Client: The target is a bacterial extradiol ring-cleavage dioxygenase LigAB LigA subunit domain-containing protein: MAAVTPESSAHYHFPPAAAYRLNRCLFALKSDDAFRARYVADPDGAMRALGLDEADQAALRGGDRDDLVARGAHPYLVFMADLRLRMDRGTTTFEYF

The starting nanobody, numbered sequentially along its chain, is: QVQLVESGGGLVQAGGSLRLSCAASGSTDSISNYGWYRQAPGKQRELVAAINSNGGDKYGDFVKGRFTISRGNAKNTVYLQMNSLSVEDTAVYYCAAKAWISSFWPKIYWGQGTQVTVSS

Here is the predicted structure of the unmutated complex.
């Protein structure tokens, strides 16, 4: 009985469990300096620690906003995580080597 | 892909100086930062110095003004001038580069390391 989907209703958004973890990762990239440093040093390990599967990891590495949003990422979190990672490009800190 | 090759390590007496070099090759335009790290036996790897594309730099607290990181004219070579060396500076020194494959895909490239040994 999985044939009926709610996509005909604009009021519902049913993110898969991976969408929750994807948004946790984006929020941590935006807000958590220690996590961001770990991610920059070892993105695959940081993503695995938050439980992202291979498909979500590949989507995040690709960085396409439309793809991430289609997978359930909040557009604000995508924007802010991208901004914070771009700001890291201007710093001299290398953590979690 | 980025490759890093260190040179300039060796044996030096306490109070002496060495200049380490690191040559980057490959997709060097994607590099945002270079750094020098060191690891002594039984210790954790620690930051010695880092430099970004804007020329901003940072040093580990133990450096205390003795070392200077700089970039070469072509900006794909980075140097570490080490002065007033002491036995505590004995370690393997690694060049590192942070490169960005995409906005969300940073990758750290490491050289194989060059040994610095300071004798008393």
């Amino acid at each position: 009985m999985a044939a009926v989907t709610p996509e005909s209703s604009a009021h519902y958004h049913f993110p898969p469990a991976a969408a929750y973890r994807l948004n946790r990762c984006l929020f941590a990239l935006k807000s958590d300096d220690a996590f961001r440093a770990r991610y920059v040093a070892d993105p695959d390990g940081a993503m695995r620690a938050l439980g992202l599967d291979e498909a979500d990891q590949a989507a995040l590495r690709g960085g396409d906003r439309d793809d991430l949003v289609a997978r359930g990422a909040h557009p604000y979190l995508v924007f802010m995580a991208d901004l914070r990672l771009r700001m890291d490009r201007g710093t001299t800190t290398f953590e979690y080597f | 892909q980025v490759q890093l090759v260190e040179s300039g390590g060796g044996l030096v007496q306490a109070g002496g100086s060495l200049r380490l070099s690191c040559a980057a090759s490959g997709s060097t335009d994607s590099i945002s930062n270079y750094g020098w790290y060191r690891q002594a036996p039984g210790k954790q790897r620690e930051l010695v110095a880092a430099i970004n594309s804007n020329g901003g730099d940072k040093y580990g607290d133990f450096v205390k003004g003795r070392f200077t990181i700089s970039r070469g004219n072509a900006k794909n070579t980075v140097y570490l001038q080490m002065n007033s060396l002491s036995v505590e500076d004995t370690a393997v020194y690694y060049c590192a580069a942070k490169a960005w494959i995409s906005s969300f895909w940073p990758k750290i490239y490491w050289g194989q390391g060059t040994q610095v040994t300071v004798s008393s």

Consultant: Every structure and effect discussed here is predicted, and none is measured.

Client: The first mutant has I51L and F104K. Ile51 grazes target Thr92, while Phe104 sits among target Leu26, Leu29, Leu60, Ala81 and Leu85. Tell me if the pair compromises binding.

Consultant: Yes, predicted binding is severely compromised, and no reliable pose emerges. Burying a charge among leucines is the likely problem, though the swaps aren't separated.

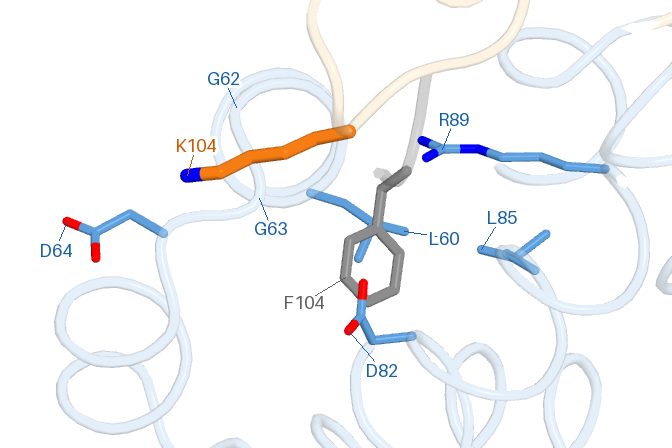
F104K overlaid on the earlier pose near target Leu60, Asp82 and Leu85, with the old side chain gray, the new one orange and target residues blue. Each close-up shows one of several predicted models, with close polar atoms joined by dashes; only those that persist from model to model count as bonds in the text.

Client: In CDR3, Trp105 rests against target Arg61. Describe how the W105Y mutant binds compared with the incumbent, our best design so far.

Consultant: It is predicted to bind more tightly and becomes the incumbent. Tyr105 keeps that contact, reaches target Pro43 and hydrogen-bonds to target Asp44. A ring tipped with a hydroxyl seems to suit this partly polar patch.

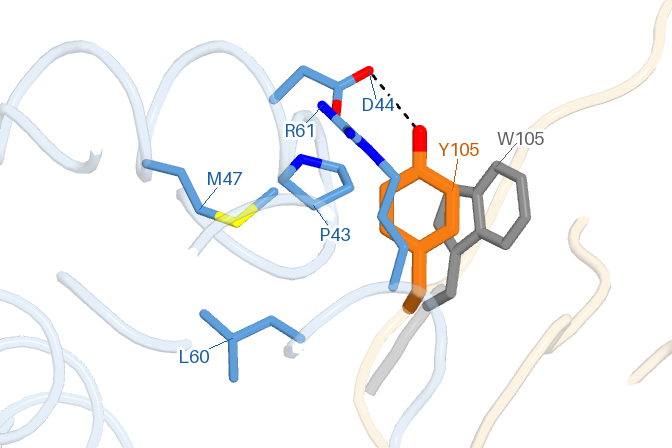
W105Y beside target Pro43, Asp44 and Arg61.

Client: Next come W100Y, S102T, S103K and P106Y. Trp100 touches target Val40, Leu85 and Arg89; the serines hydrogen-bond to target Arg61, Asp82 and Arg89; Pro106 meets target Val40 and Pro43. Do these compromise binding relative to the incumbent?

Consultant: Yes, heavily, in the prediction. Tyr100 keeps only target Arg89, Lys103 loses the serine's hydrogen bonds, and Tyr106 leaves target Pro43. Those losses probably outweigh Thr102's added contact with target Gly62.

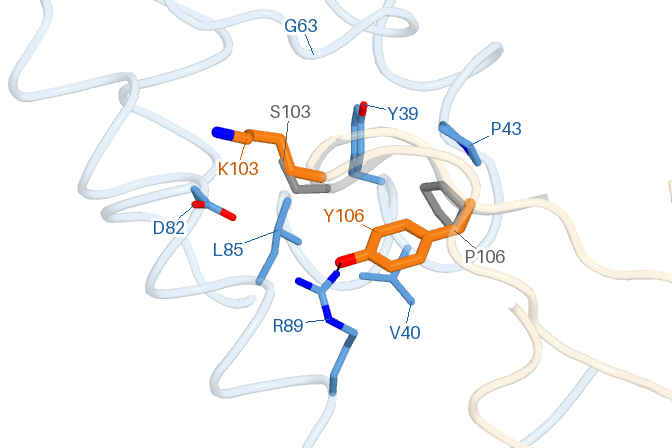
P106Y and S103K with target Val40, Pro43, Gly63 and Asp82.

Client: Binder Ala97 has no stable contact, and Tyr105 lies against target Pro43, Asp44 and Arg61. Classify the effect of A97H with Y105G on affinity: enhancing, neutral or detrimental?

Consultant: Strongly detrimental, as modelled, with no dependable pose. Glycine removes the ring and may loosen the loop, while histidine could crowd its base.

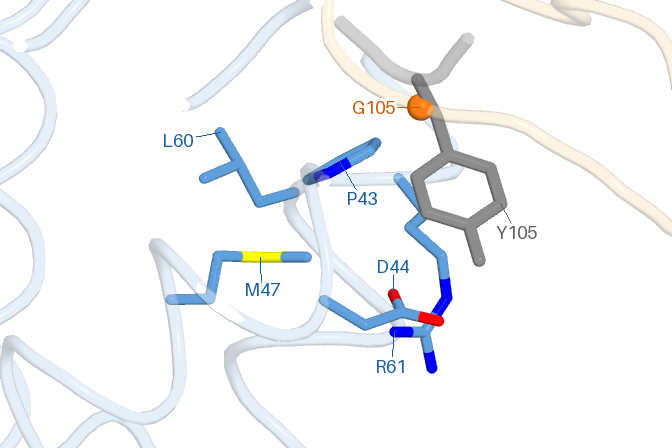
Y105G near target Pro43, Asp44 and Arg61.

Client: Binder Lys107 has no lasting contact with the target. Does K107D strengthen the binder's hold?

Consultant: No, predicted binding gets weaker. Asp107 also has no steady partner, but Lys98 and Pro106 leave target Val40, and Ser103 loses its bond to target Asp82. The charge reversal may disturb CDR3 indirectly.

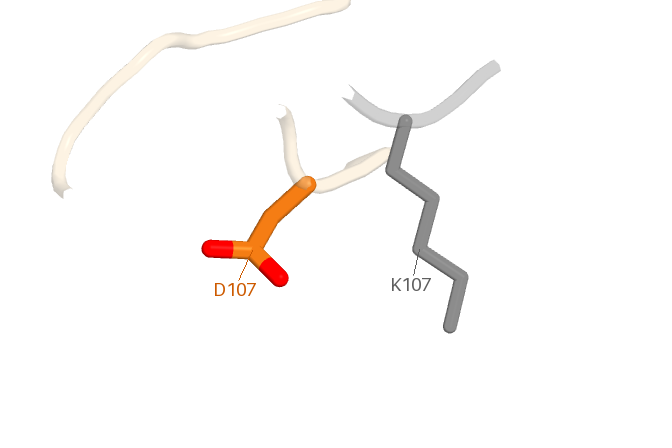
K107D, with no target residue close enough to draw.

Client: Ser32 brushes target Arg89, and Phe104 fills the pocket lined by target Leu26, Leu60, Leu68, Val78, Ala81 and Leu85. Does S32Q with F104I compromise recognition?

Consultant: Yes, modelled recognition is compromised, and the pose shifts. Gln32 leans on target Arg89, while Ile104 keeps the backbone bond to target Tyr39 but misses Leu26, Leu68, Val78 and Ala81. Isoleucine is hydrophobic, yet probably too short here.

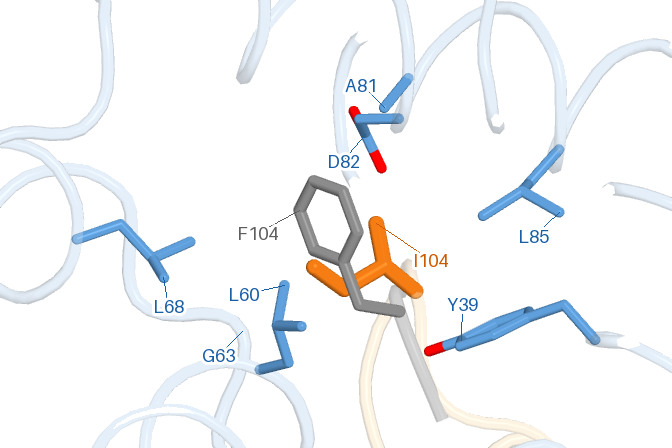
F104I among target Tyr39, Leu60, Leu68 and Leu85.

Client: Now take K58N, K98I, S102D and F104R. Lys58 skims target Thr92 and Thr93, Lys98 touches target Val40 and Phe94, Ser102 bonds to target Arg61's backbone, and Phe104 occupies the pocket. Tell me if these compromise binding.

Consultant: Yes, computed binding suffers greatly, and the binder finds no convincing placement. A charge in the hydrophobic pocket is again a suspect, but any of the swaps could contribute.

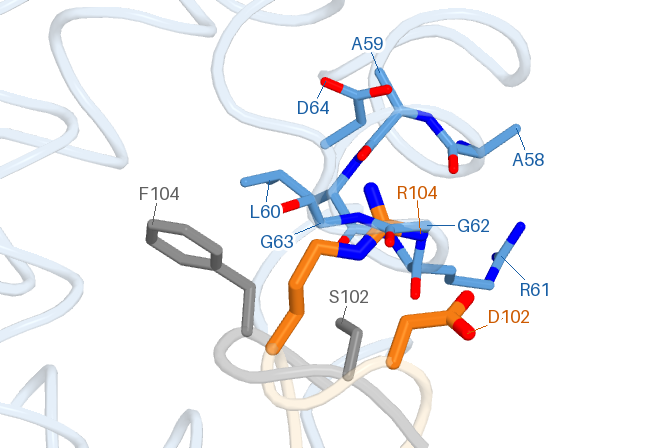
F104R and S102D overlaid on the earlier pose near target Leu60, Arg61, Gly63 and Asp64.

Client: Ser102 has that backbone bond, and Ile108 lightly touches target Ala41 and Tyr96. How does a mutant with S102T and I108T bind compared with the incumbent?

Consultant: More tightly, by prediction, so both swaps carry forward. Thr102 keeps the bond and adds contact with target Gly62, Thr108 grazes target Phe97, and Lys58 gains a salt bridge to target Glu95. The extra methyl at 102 may improve the fit, but neither swap is tested alone.

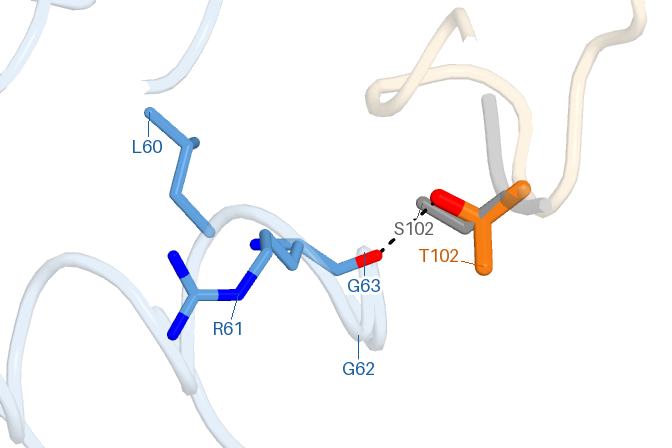
S102T alongside target Leu60, Arg61, Gly62 and Gly63.

Client: Consider A97I, S103D, F104N and Y105Q. Ala97 lacks a steady partner, Ser103 bonds to target Asp82, Phe104 holds the pocket, and Tyr105 bonds to target Asp44. Do these compromise binding relative to the incumbent?

Consultant: Yes, the expected loss is large, with no trustworthy pose. Both rings give way to smaller polar groups, and Asp103 may repel target Asp82.

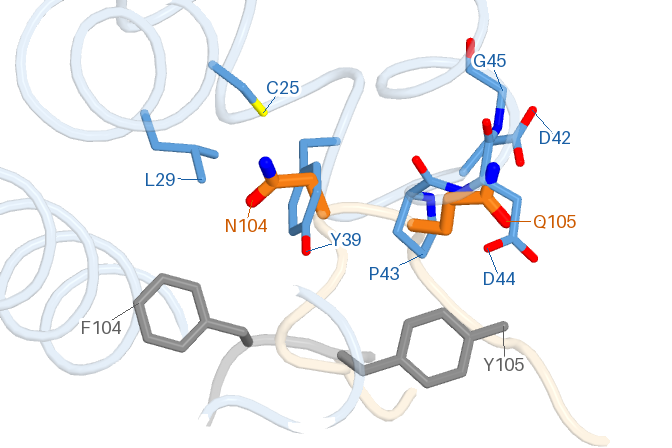
F104N and Y105Q overlaid on the earlier pose near target Leu29, Tyr39, Pro43 and Asp44.

Client: Trp100 spans target Val40, Leu85 and Arg89. Is W100Y alone enhancing, neutral or detrimental?

Consultant: Detrimental to predicted affinity. Tyr100 reaches only target Arg89, and a new bond from Lys98 to target Tyr96's backbone doesn't compensate. The larger indole apparently bridges a hydrophobic gap that tyrosine cannot.

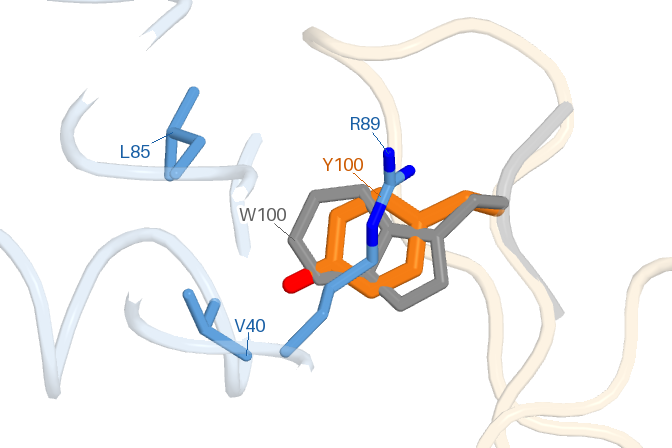
W100Y with target Val40, Leu85 and Arg89.

Client: Another mutant combines I51T, N52S, A97M and S103R. Ile51 and Ala97 lack steady contacts, Asn52 bonds to target Thr91's backbone, and Ser103 to target Asp82. Does it strengthen the hold?

Consultant: Yes, it strengthens modelled binding and becomes the incumbent. Arg103 forms a salt bridge with target Asp82 and hydrogen-bonds to target Gly63 and Arg89, despite the target's positive Arg65 and Arg86 nearby. Ser52 bonds to target Gly90 and Thr93, while Thr51 and Met97 make only glancing contact. In CDR1, Asp29 now pairs with target Arg86 and Arg89, and Ser30 bonds to the latter. This polar network plausibly outweighs the loss of Lys58's salt bridge, though no single swap can take the credit.

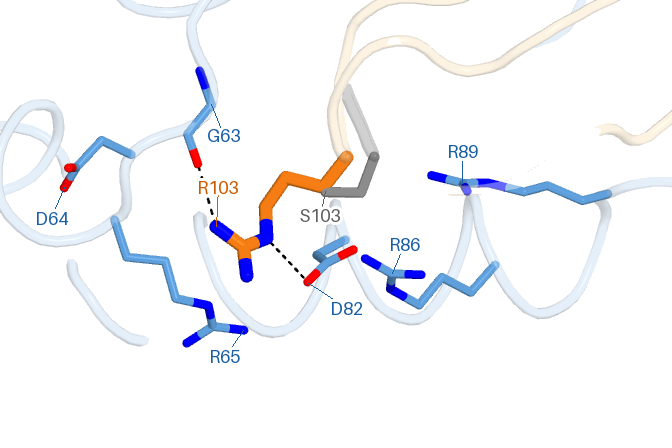
S103R amid target Gly63, Arg65, Asp82, Arg86 and Arg89.

Client: Ser30 has that new bond, Phe104 fills the pocket, Tyr105 bonds to target Asp44, and Pro106 meets target Val40 and Pro43. Do S30G, F104W, Y105F and P106Y together compromise recognition?

Consultant: Yes, predicted recognition falls sharply, leaving no credible pose. Larger rings at 104 and 106 may not fit, and the other swaps remove hydrogen-bonding hydroxyls.

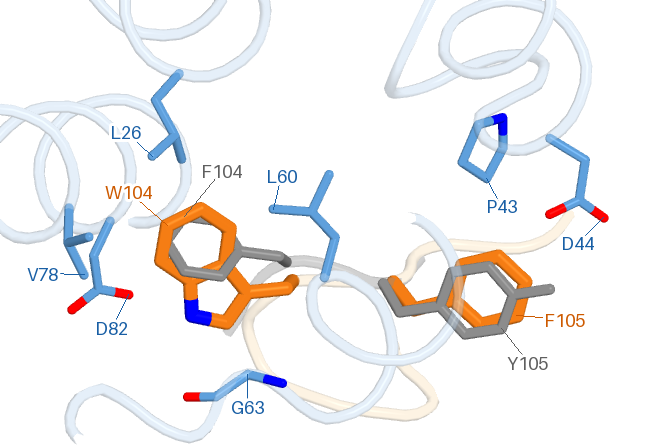
F104W and Y105F with target Leu26, Pro43, Asp44, Leu60 and Val78.

Client: Next are D29S, D57T, R103S and Y105F. Asp29 pairs with target Arg86 and Arg89, Asp57 has no stable contact, Arg103 pairs with target Asp82, and Tyr105 bonds to target Asp44. Tell me if these compromise binding.

Consultant: Yes, computed binding is far weaker. Those salt bridges vanish, although Ser103 still hydrogen-bonds to target Asp82. Phe105 keeps target Pro43 and Arg61 but loses Asp44. Together, this suggests the polar contacts around the pocket matter.

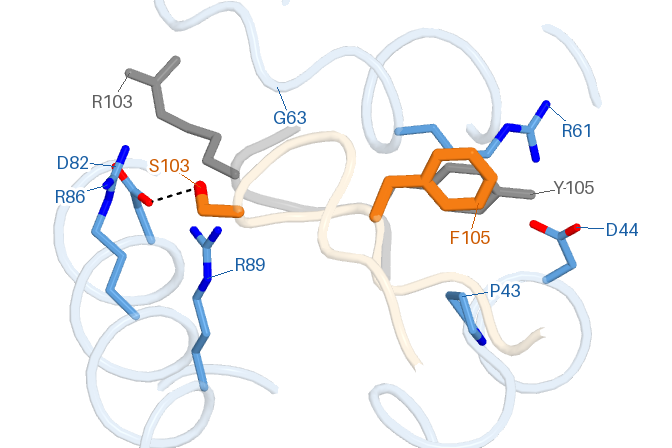
R103S and Y105F near target Asp44, Arg61, Asp82 and Arg86.

Client: Trp100 covers target Val40, Leu85 and Arg89, and Pro106 touches target Val40 and Pro43. Describe how W100Y with P106F compares with the incumbent.

Consultant: It is expected to bind much more weakly. Tyr100 again keeps only target Arg89, and Phe106 trades target Pro43 for Tyr39 and Leu85. Binder Asp29 and Ser30 lose their bonds to the arginines, perhaps because the bulkier 106 changes how the binder sits.

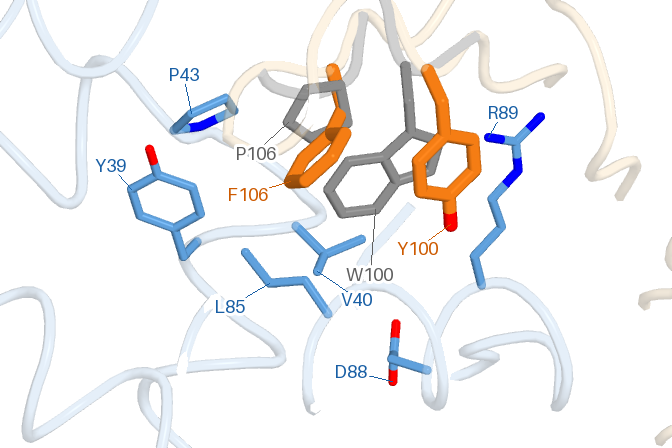
P106F and W100Y with target Tyr39, Val40, Leu85 and Arg89.

Client: Tyr34 just reaches target Phe97, and Ala50 skims target Thr93 and Phe94. Does Y34V with A50Y compromise binding relative to the incumbent?

Consultant: Yes, by a wide predicted margin. Tyr50 rests on target Phe94, which Val34 grazes, but Ser30 and Ser52 each lose a hydrogen bond, and Leu47 leaves target Glu95. The swaps may reshape the surface that receives the target's tail.

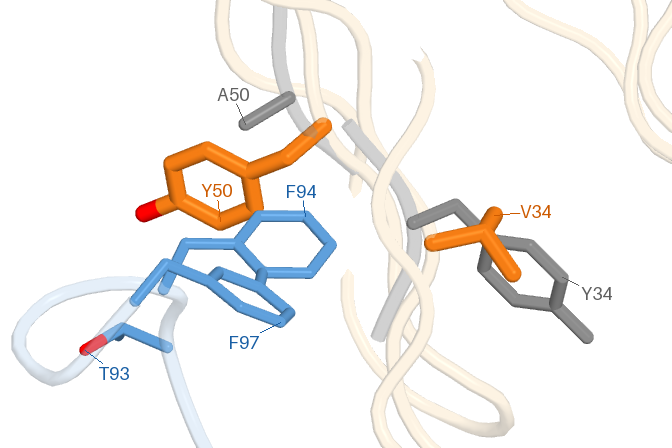
A50Y and Y34V beside target Thr93, Phe94 and Phe97.

Client: Thr51 brushes target Thr93, and Ser52 bonds to target Gly90 and Thr93. Classify T51R with S52Y: enhancing, neutral or detrimental?

Consultant: Highly detrimental in the prediction. Arg51 finds no steady partner, and Tyr52 lies along target Gly90 to Thr93 without serine's hydrogen bonds. The bonds from binder Asp29 and Ser30 also go. Bulk here probably displaces the target's tail.

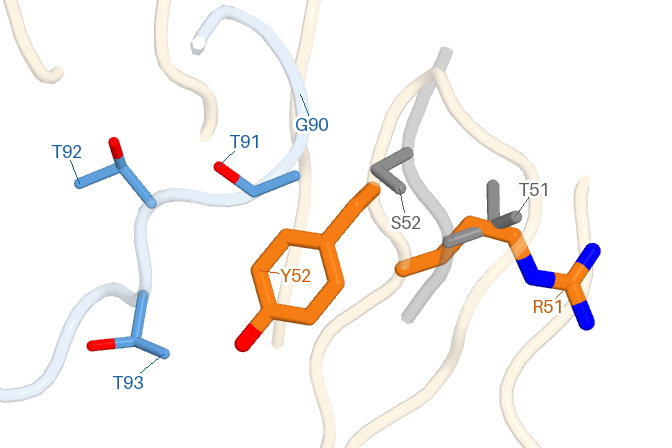
S52Y and T51R along target Gly90, Thr91, Thr92 and Thr93.

Client: Asn54 bonds to the backbone of target Arg89 and Gly90, and Gly56's backbone bonds to target Thr93. Does N54Q with G56F strengthen the hold?

Consultant: No, modelled binding gets weaker. Gln54 touches target Gly90 and Phe56 touches target Thr91, but those hydrogen bonds disappear, and gains at binder Tyr37 and Lys58 don't compensate. This CDR2 turn may need the backbone shapes that asparagine and glycine adopt readily.

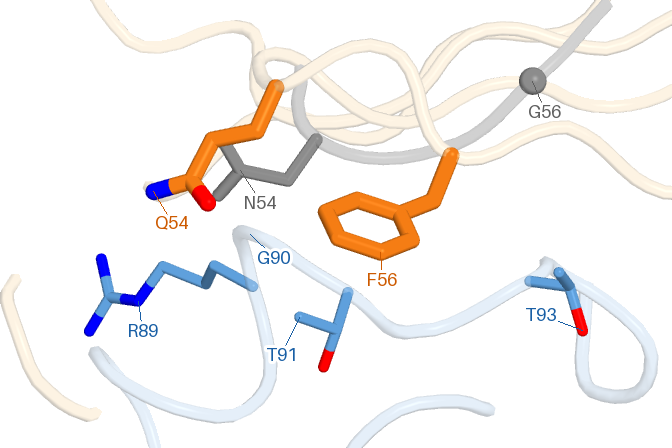
N54Q and G56F near target Arg89, Gly90, Thr91 and Thr93.

Client: Which design ranks highest overall?

Consultant: The one carrying I51T, N52S, A97M, S102T, S103R, W105Y and I108T, predicted to bind far better than the start: QVQLVESGGGLVQAGGSLRLSCAASGSTDSISNYGWYRQAPGKQRELVAATSSNGGDKYGDFVKGRFTISRGNAKNTVYLQMNSLSVEDTAVYYCAMKAWITRFYPKTYWGQGTQVTVSS

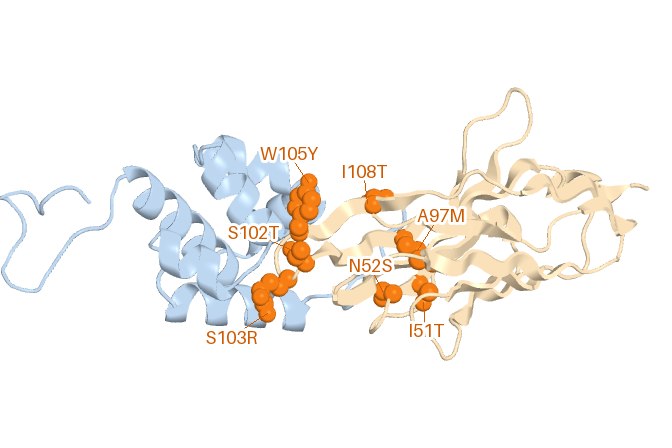
The whole final complex, with the target pale blue, the binder pale orange and side chains that differ from the start as orange spheres.

Client: What does this target want from a binder?

Consultant: The predictions favor a CDR3 with well-matched rings: Phe104 in the leucine-rich pocket, Trp100 across target Val40 and Leu85, and Tyr105 bonding to target Asp44. Single swaps support the choices at 100 and 105. Phe104 is only ever replaced alongside other residues, but every such mutant does worse.

Around that core, they favor a compact Pro106, Thr102 against target Arg61 and Gly62, and complementary charges: Arg103 for target Asp82, and Asp29 for target Arg86 and Arg89. In CDR2, they favor small residues, Ser52, Asn54 and Gly56, that hydrogen-bond along the target's tail. These preferences come from combined swaps and are less certain.

They disfavor charged, polar or differently sized residues at 104, large rings at 50, 52, 56 or 106, and aspartate at 107, even though that position makes no steady contact with the target.